Student: This site on a Streptococcus DUF4393 domain-containing protein mixes a strand's backbone with charged and aromatic side chains. How can a minibinder satisfy the polar groups while covering the greasy ones?

Target: MEIDDLKLMTEVTKEVASEAYKDGLKPTIQETGKLLGRIPRTINSLFSPIDIWITKREYKVEEVKAVLAKKLGDISEEKLTIPEPYIAVPALEAISYSMDNEQLKNMYANLLARAMLKSEQSKVHPSFVEIIKQLSPNDALLFKEIMEREASPIIHLSVVQDIGNNEYHYNLNWKDNYNESNVSLSNLQRLGLIEIPNNKKAYSPDDVYNIVRESKGYKEVYRELKEKYPQNDIHEDKSFVNTNALSRSFYEVCLDDDIRYY

Starting binder: MRLRVSGNSRFRLRFRFRRRRGRRFSPADERVLELLARALDAHGGLDAEVLLVPNADGRMYPMLVVPAADPEQVRKAEAIIRLYAELAR

Folding the sequences together gives this model.
């Protein structure tokens, strides 16, 4: 590590340490010592700018180092790099406020691990920390499911009447808790991580949509529509969850637990 | 990823595949694409995005995605999927 690199890590340490003191976060000596005993030298050397390790004295940073050591394993030092400050500073700060949730912590750790790999660091977009900050754990899990499928079928249900009000239920999906999953899909769409398009139609053998029809959420809505509108047809409008370059990159950096490098 | 698609040179398929991380195309996946290519050829091709969808039984199925504003492509996509389903039986 060069002098300029140590200076940059020093600035990251000072910023994170100041934030931690404002929040009153102080690790116990016992917890810090336990984490230090499990961190490989290669991970410590990347965080070993004296100011980061010594001046922080915050067990949360040591916990992050321990998670990173586990994710990176016995990686060769020549494949590691100091993460860019415009990535590392926001990520460390966000972790300090989010340590209560293992899923979110894991996503920040995946992001940092890739930022520390020479072959992967260019894939880490600065917006990813802000995206994680706007995800619930359920949102993150649903997004992971979407990205690990080839396609995610969606059904919109409607009743259209000649006289009277129409009723529409959008984004019925394979999850049993429709109210929860619909909010998650809406948030993921707002963030630009998915699209359920209006301008495209999707065609597949009809039984592909059975995973939606078999869900508790779909059955509940369908049953309620049949009770409300016993003389009307219930119409299915078939759609899908589309993904994009941002969603693929965000998944690969933050959600894919299989850390690969070259 | 290399996919073998039988088709007339006058019809070009545009495939957009989300490859699963660490998953190879199996012989079953190639069968799906082969049958889809035959159905596409029978209808003169289609300007469509193609996705593979896992069903509850674990088998992969094609999904054709076409512009909603193009009624001819919509009608062709429906016909092509029907033919695919017949060929896959």
């Amino acid at each position: 590590m060069e002098i300029d690199d140590l200076k940059l890590m020093t600035e990251v340490t000072k910023e994170v340490a100041s934030e931690a003191y404002k929040d009153g976060l102080k690790p116990t000596i016992q917890e810090t010592g336990k984490l230090l005993g499990r961190i490989p030298r290669t991970i410590n050397s990347l965080f070993s700018p004296i100011d980061i390790w010594i001046t922080k004295r915050e067990y949360k940073v040591e916990e992050v180092k321990a998670v990173l050591a586990k994710k990176l394993g016995d990686i060769s030092e020549e494949k590691l790099t100091i993460p860019e400050p415009y990535i590392a500073v926001p990520a460390l700060e966000a972790i300090s406020y989010s340590m209560d949730n293992e899923q979110l912590k894991n996503m920040y750790a995946n992001l940092l691990a890739r930022a520390m790999l020479k072959s992967e660091q260019s894939k880490v977009h600065p917006s990813f920390v802000e995206i994680i900050k706007q995800l619930s754990p359920n949102d993150a899990l649903l997004f992971k499911e979407i990205m690990e499928r080839e396609a995610s079928p969606i059904i919109h249900l409607s009743v259209v009447q000649d006289i009277g009000n129409n009723e529409y239920h959008y984004n019925l999906n394979w999850k049993d808790n429709y109210n929860e999953s619909n909010v998650s899909l809406s948030n993921l769409q707002r963030l630009g991580l998915i699209e359920i398009p209006n301008n495209k139609k999707a065609y597949s053998p009809d039984d592909v949509y059975n995973i939606v029809r078999e869900s508790k959420g779909y059955k509940e809505v369908y049953r309620e529509l049949k009770e409300k509108y016993p003389q009307n047809d219930i119409h299915e409008d078939k759609s899908f969850v589309n993904t994009n370059a941002l969603s693929r990159s965000f998944y690969e950096v933050c959600l894919d637990d299989d850390i690969r490098y070259y | 990823m290399r996919l073998r698609v039988s088709g007339n040179s006058r019809f070009r398929l545009r495939f957009r595949f989300r490859r699963r991380r660490g998953r190879r195309f199996s012989p079953a996946d190639e069968r799906v694409l082969e049958l889809l290519a035959r159905a596409l050829d029978a209808h003169g091709g289609l300007d469509a995005e193609v996705l593979l969808v896992p069903n509850a039984d674990g088998r992969m199925y094609p999904m054709l995605v076409v512009p909603a504003a193009d009624p001819e492509q919509v009608r062709k996509a429906e016909a092509i999927i029907r033919l695919y389903a017949e060929l896959a039986r």

Tutor: All the structures and binding outcomes here are computed, and none is measured. Initially, the binder's Leu64, Val66 and Ala68 form backbone hydrogen bonds with the target's Tyr203, Lys201 and Asn199, while a binder helix covers Tyr203 and Pro205. Every residue we discuss above 100 is the target's, and the others are the binder's. Each variant is built on the reference, the best design so far.

Student: What do R21V, L52W, P67Q and E78A do?

Tutor: Predicted binding is sharply reduced, with no reliable pose. Glu78 rests against the target's Tyr203, and alanine may cover that ring poorly. The other positions make little contact, but any could contribute.

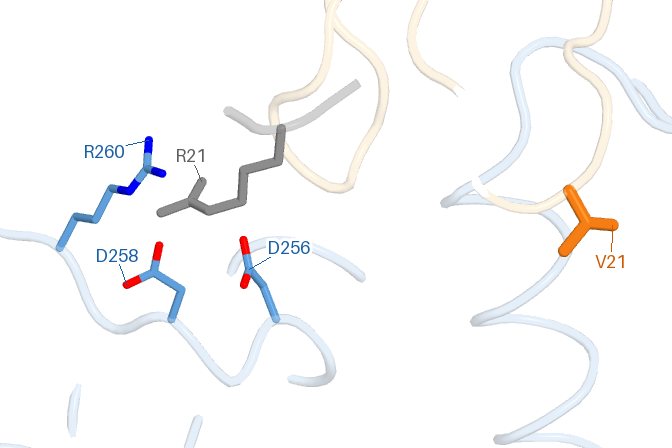
R21V near the target's Asp256, Asp258 and Arg260, with old side chains gray, new ones orange and target residues blue. Throughout, dashed lines are the polar contacts of just the one model drawn; the discussion ignores those that don't recur across predictions.

Student: And R21S, P67A, A77I and Y84F?

Tutor: This variant scores far below the reference, and its placement is uncertain. Isoleucine may crowd the spot where Ala77 meets the target's Tyr203. Position 84, which lies against Pro205, keeps its ring but loses a hydroxyl.

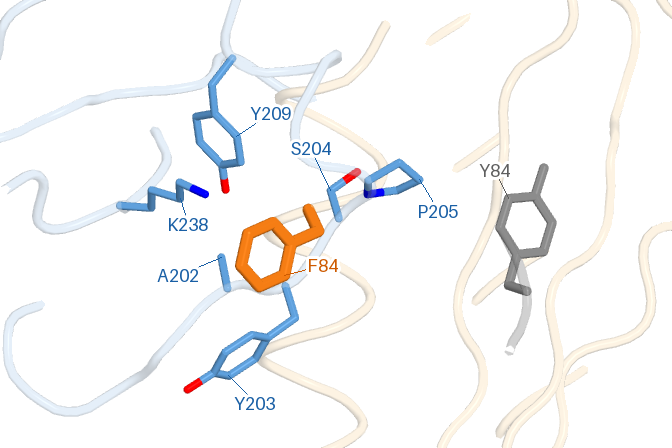
Y84F with the target's Tyr203, Ser204 and Pro205.

Student: How about R19N, L51R, L64E and A68R?

Tutor: Computed binding goes down steeply, and no convincing complex forms. Charges replace Leu51, which touches the target's Ala151 and Phe240, and Leu64 in the pairing strand. Arginine at 68 could also be repelled by Lys200 and Lys201.

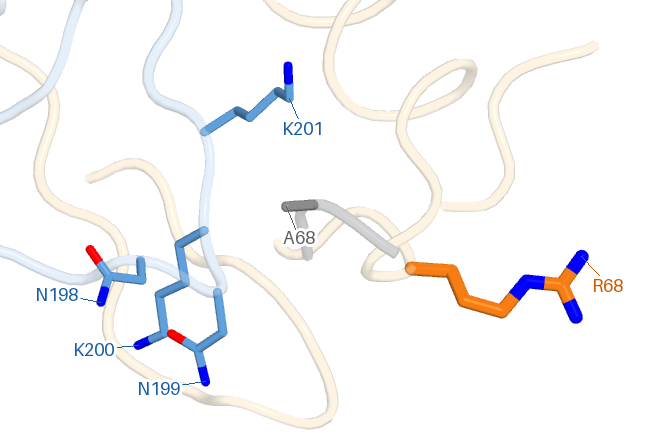
A68R beside the target's Asn199, Lys200 and Lys201.

Student: What about R18K, L52I and L64M?

Tutor: Predicted binding is essentially unchanged, so the reference stays. Positions 18 and 52 lose only glancing contacts, and Asn55 picks up the target's Val208. Met64 retains the bond to Tyr203, which uses backbone atoms.

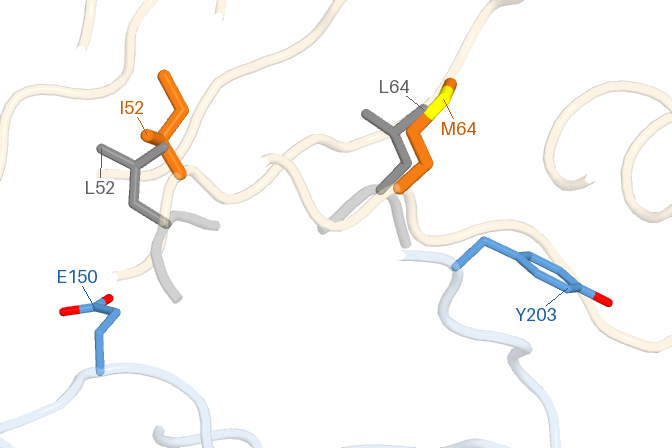
L64M and L52I with the target's Glu150 and Tyr203.

Student: Suppose we make R18I, L52S, A56K and M63I?

Tutor: That is predicted to be strongly deleterious, leaving no dependable pose. Met63 lies across the target's Ala202, Ser204 and Phe240. A shorter, branched isoleucine might fit badly there, though this variant cannot separate the causes.

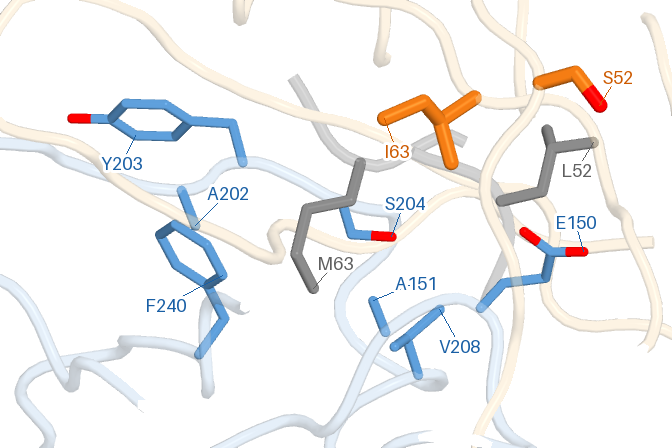
M63I and L52S with the target's Glu150, Ala202, Ser204 and Phe240.

Student: What happens with G22R, L52M, N55L and I81V?

Tutor: Predicted binding is reduced. Val81 still meets the target's Tyr203 and Ser204 but no longer reaches Pro205. Tyr61 gains contact with Ser204, while Pro62 loses its backbone bond to it. The other mutated residues have no steady target contact.

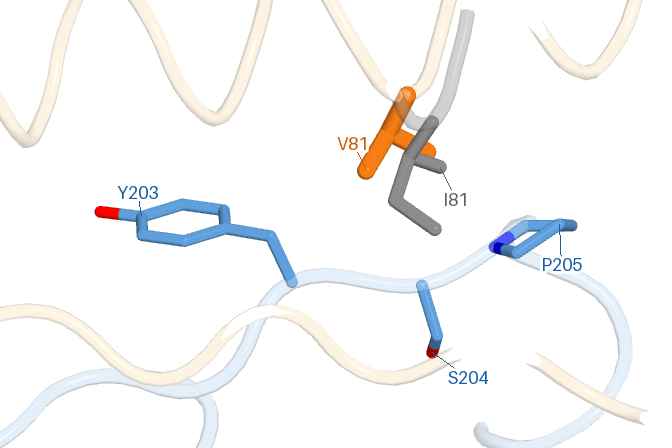
I81V against the target's Tyr203, Ser204 and Pro205.

Student: And E49D, M60F, P62G and I81L?

Tutor: Computed binding falls a long way, and the pose becomes unreliable. Glycine may loosen the backbone that bonds to the target's Ser204, and leucine reshapes the side chain covering Tyr203 and Pro205.

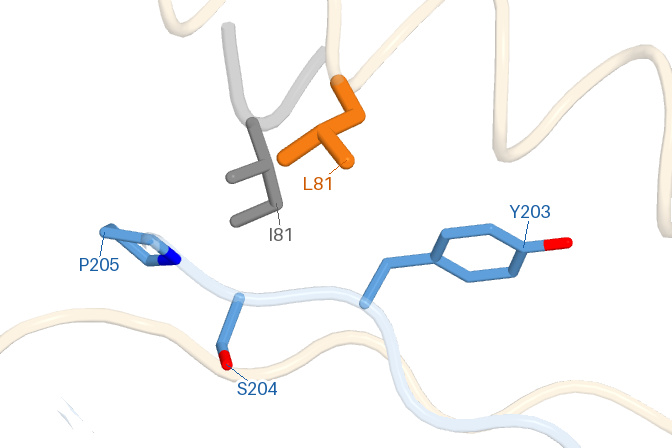
I81L with the target's Tyr203, Ser204 and Pro205.

Student: What does A56F do alone?

Tutor: Predicted binding is improved, making this the new reference. Alanine only grazes the target's Ile211, whereas phenylalanine reaches Arg149, Trp174 and Ile211, plausibly burying more nonpolar surface. The binder's Arg2 also gains a salt bridge with Glu150.

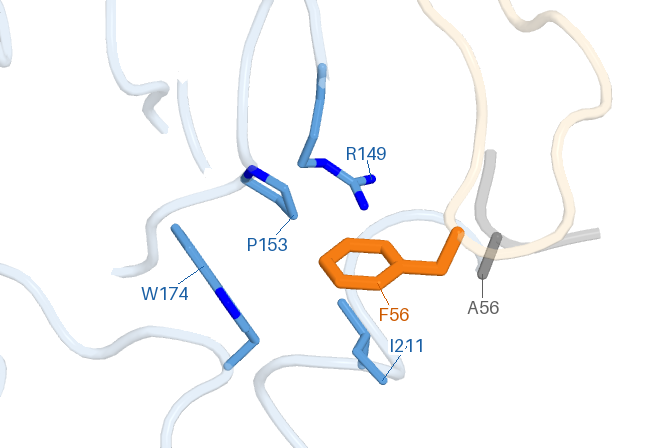
A56F with the target's Arg149, Trp174 and Ile211.

Student: How do Y61E, P62H, P67S and A77Y fare?

Tutor: They score far below the reference, without a trustworthy pose. Glutamate puts charge where Tyr61 meets the target's Val208, two backbone-restraining prolines disappear, and tyrosine may be too large for Ala77's place against Tyr203.

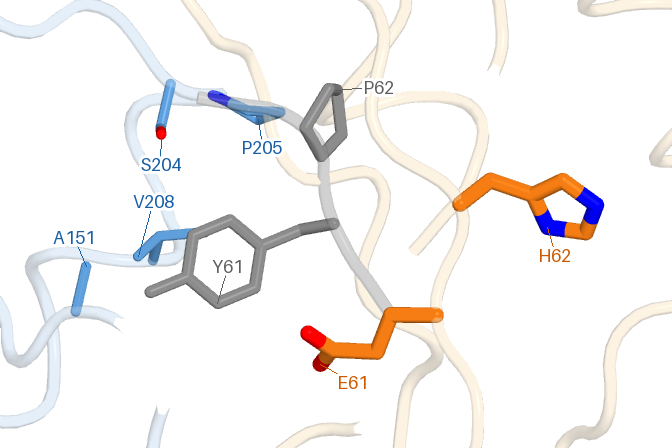
Y61E and P62H near the target's Ser204, Pro205 and Val208.

Student: What of V65W, V66D, P67S and A68W?

Tutor: Predicted binding is greatly reduced. Trp65 touches more of the target than valine does, adding Pro197, Lys201 and Ala202. Yet Asp66 loses the packing against Tyr203, and Trp68 loses the backbone bond to Asn199. Extra contact need not mean a better fit.

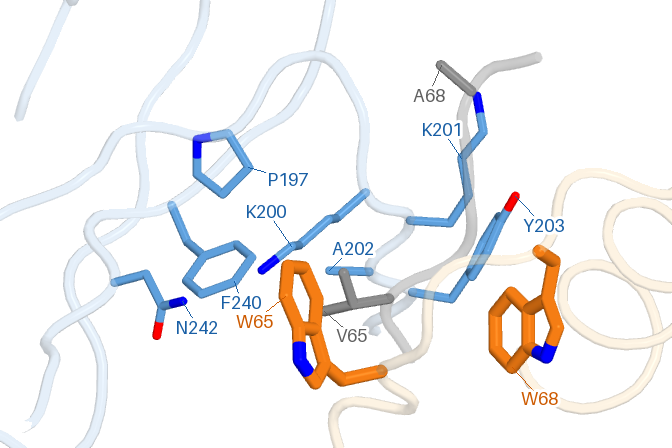
V65W and A68W with the target's Pro197, Lys201, Tyr203 and Phe240.

Student: And R2M, L64F, A77W and E78D?

Tutor: The set is predicted to be highly deleterious, and the binder has no clear placement. Methionine cannot keep Arg2's salt bridge to the target's Glu150, and the other mutations all change residues contacting Tyr203, where the new rings may crowd.

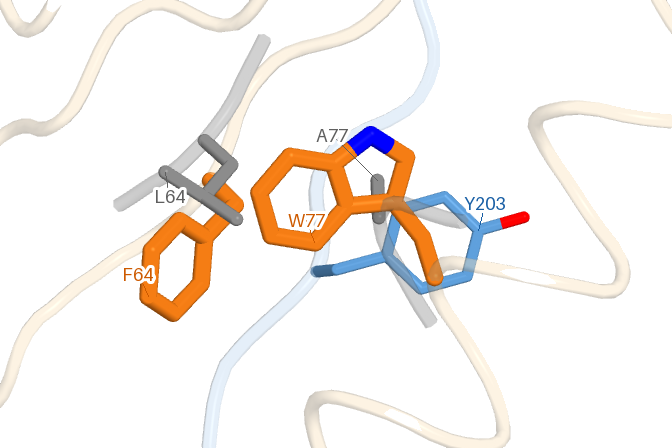
L64F and A77W around the target's Tyr203.

Student: What about V53I, F56Y, V65Y and Y84E?

Tutor: Computed binding drops heavily, with no credible pose. Tyrosine may overfill Val65's space beside the target's Lys200 and Phe240, while glutamate removes the ring lying on Pro205. The subtler changes at 53 and 56 could matter too.

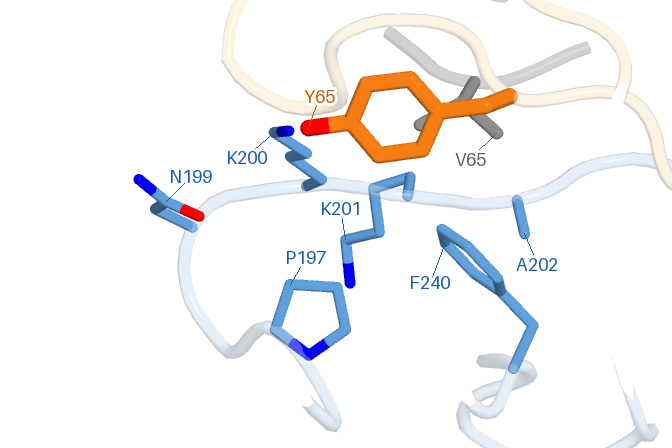
V65Y beside the target's Lys200, Ala202 and Phe240.

Student: How do F17Y, M60R, Y61Q and V74N compare?

Tutor: This variant scores above the reference and replaces it. Arg60 forms a salt bridge with the target's Glu150, where methionine has no steady contact, and Arg2 loses its own. Asn74 adds a hydrogen bond to Tyr203 that valine's side chain cannot make. Gln61 keeps tyrosine's contact with Val208, and Tyr17 stays off the interface. Asn55 also bonds to Asp207, while Phe56 leaves Arg149 and Trp174. The polar pairings may explain the gain, but no mutation is isolated.

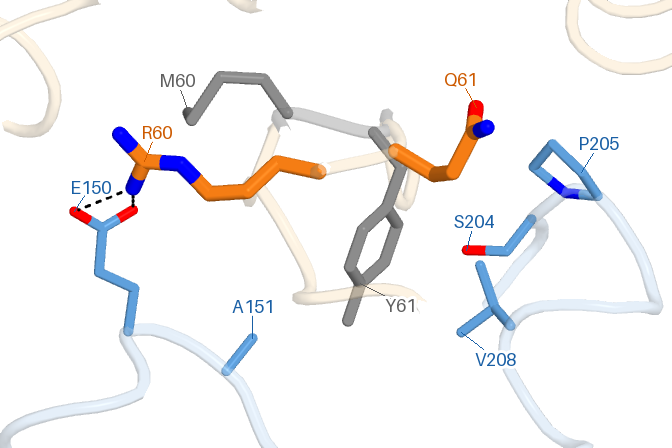
Y61Q and M60R with the target's Glu150, Pro205 and Val208.

Student: What does F56A do in this reference?

Tutor: Predicted binding is severely reduced, and no well-defined pose remains. Phe56 now rests on the target's Ile211 and Glu214, so this design appears to depend on that ring.

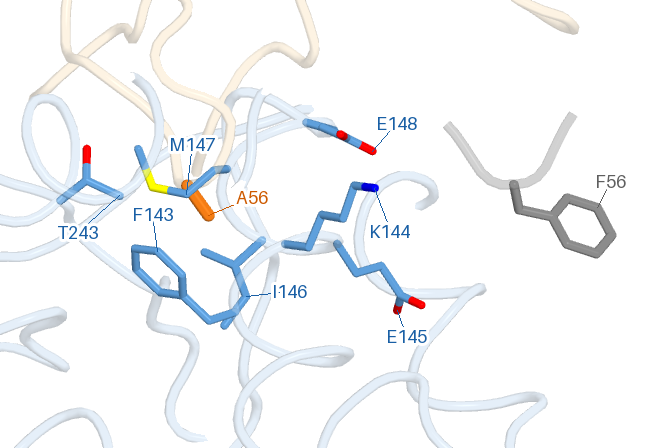
F56A with the target's stretch from Phe143 to Glu148, and Thr243.

Student: And R18T, L64M and A68T?

Tutor: Computed binding goes down markedly, and the binder shifts. Its backbone bonds to the target's Tyr203 and Asn199 vanish, with Met64 moving onto Ser204 and Phe240 and Thr68 losing contact. Arg21 gains a salt bridge to Asp258. L64M is tolerated in an earlier variant, so suspicion falls on the threonines or the combination.

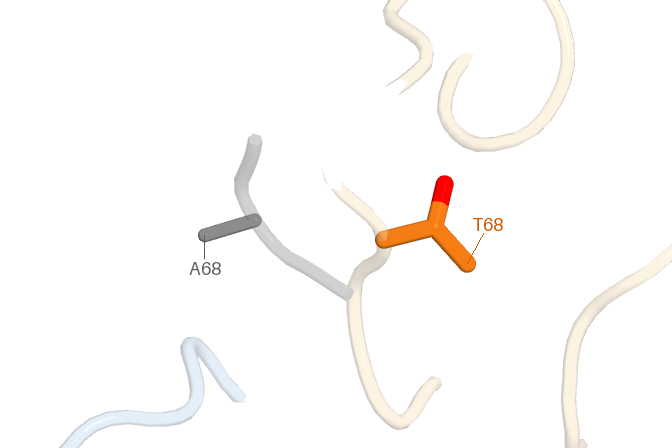
A68T, with no target residue near enough to be drawn.

Student: What happens with V32A, L51Y and F56A?

Tutor: The combination is predicted to be beneficial and becomes the reference. Tyr51 keeps leucine's contacts with the target's Ala151 and Phe240, adds Glu150, and hydrogen-bonds to Asn242. Ala56 only brushes Asp207 and Ile211, while Met63 gains Tyr209 and Val65 gains Ala202. Since F56A alone is predicted to be deleterious, its partners must compensate. Tyr51 is the likelier source, as position 32 lies off the interface, but the two are not separated.

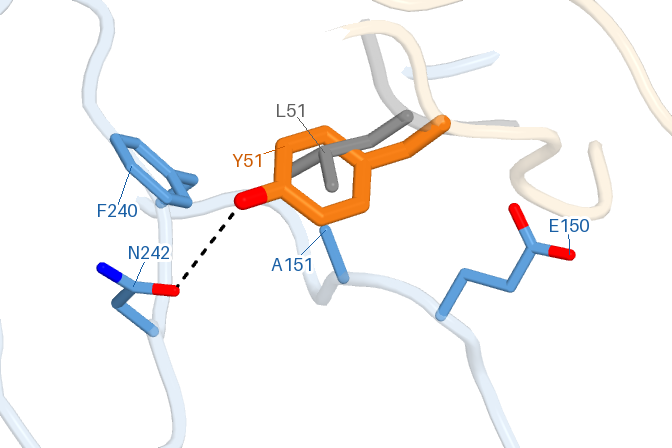
L51Y with the target's Glu150, Ala151, Phe240 and Asn242.

Student: And R20L, L64W and E78R?

Tutor: They score well below the reference, a large drop that leaves the pose unresolved. Tryptophan may disturb the strand where Leu64 bonds to the target's Tyr203, and arginine reverses the charge of another residue touching it.

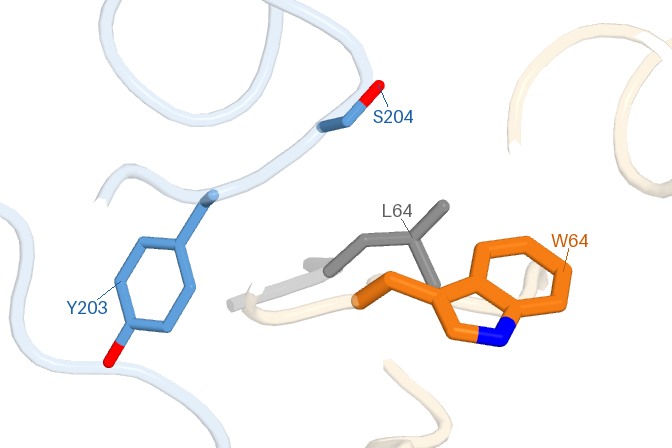
L64W beside the target's Tyr203 and Ser204.

Student: Which design is best overall?

Tutor: The one carrying F17Y, V32A, L51Y, M60R, Y61Q and V74N, with alanine back at 56. Its predicted binding is far above the start's, and its modelled interface is confident.

Final binder: MRLRVSGNSRFRLRFRYRRRRGRRFSPADERALELLARALDAHGGLDAEVYLVPNADGRRQPMLVVPAADPEQNRKAEAIIRLYAELAR

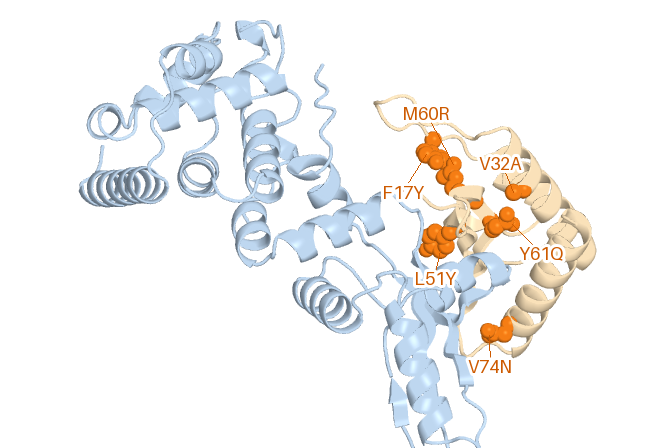
The final complex, with the target pale blue, the binder pale orange and side chains differing from the start as orange spheres.

Student: So what does this target want?

Tutor: The predictions favor a paired strand, with binder positions 62, 64, 66 and 68 making backbone bonds to the target's Ser204, Tyr203, Lys201 and Asn199. They favor nonpolar Met63 and Val65 against Phe240, a small residue at 68, and Val66, Ala77, Glu78 and Ile81 around Tyr203, with Ile81 and Tyr84 covering Pro205.

Around that core, they favor side chains that both pack and hydrogen-bond: Tyr51 to the target's Asn242, Asn55 to Asp207 and Asn74 to Tyr203. Glu49 pairs with Lys200, though Arg60's salt bridge does not persist in the final model. A ring at 56 helps in some designs and is dispensable in the best.

They disfavor bulky residues at 64, 65, 68 and 77, new charges at 64, 66 and 68, and replacing Pro62 or Ile81. Those warnings come from grouped mutations, so each is tentative.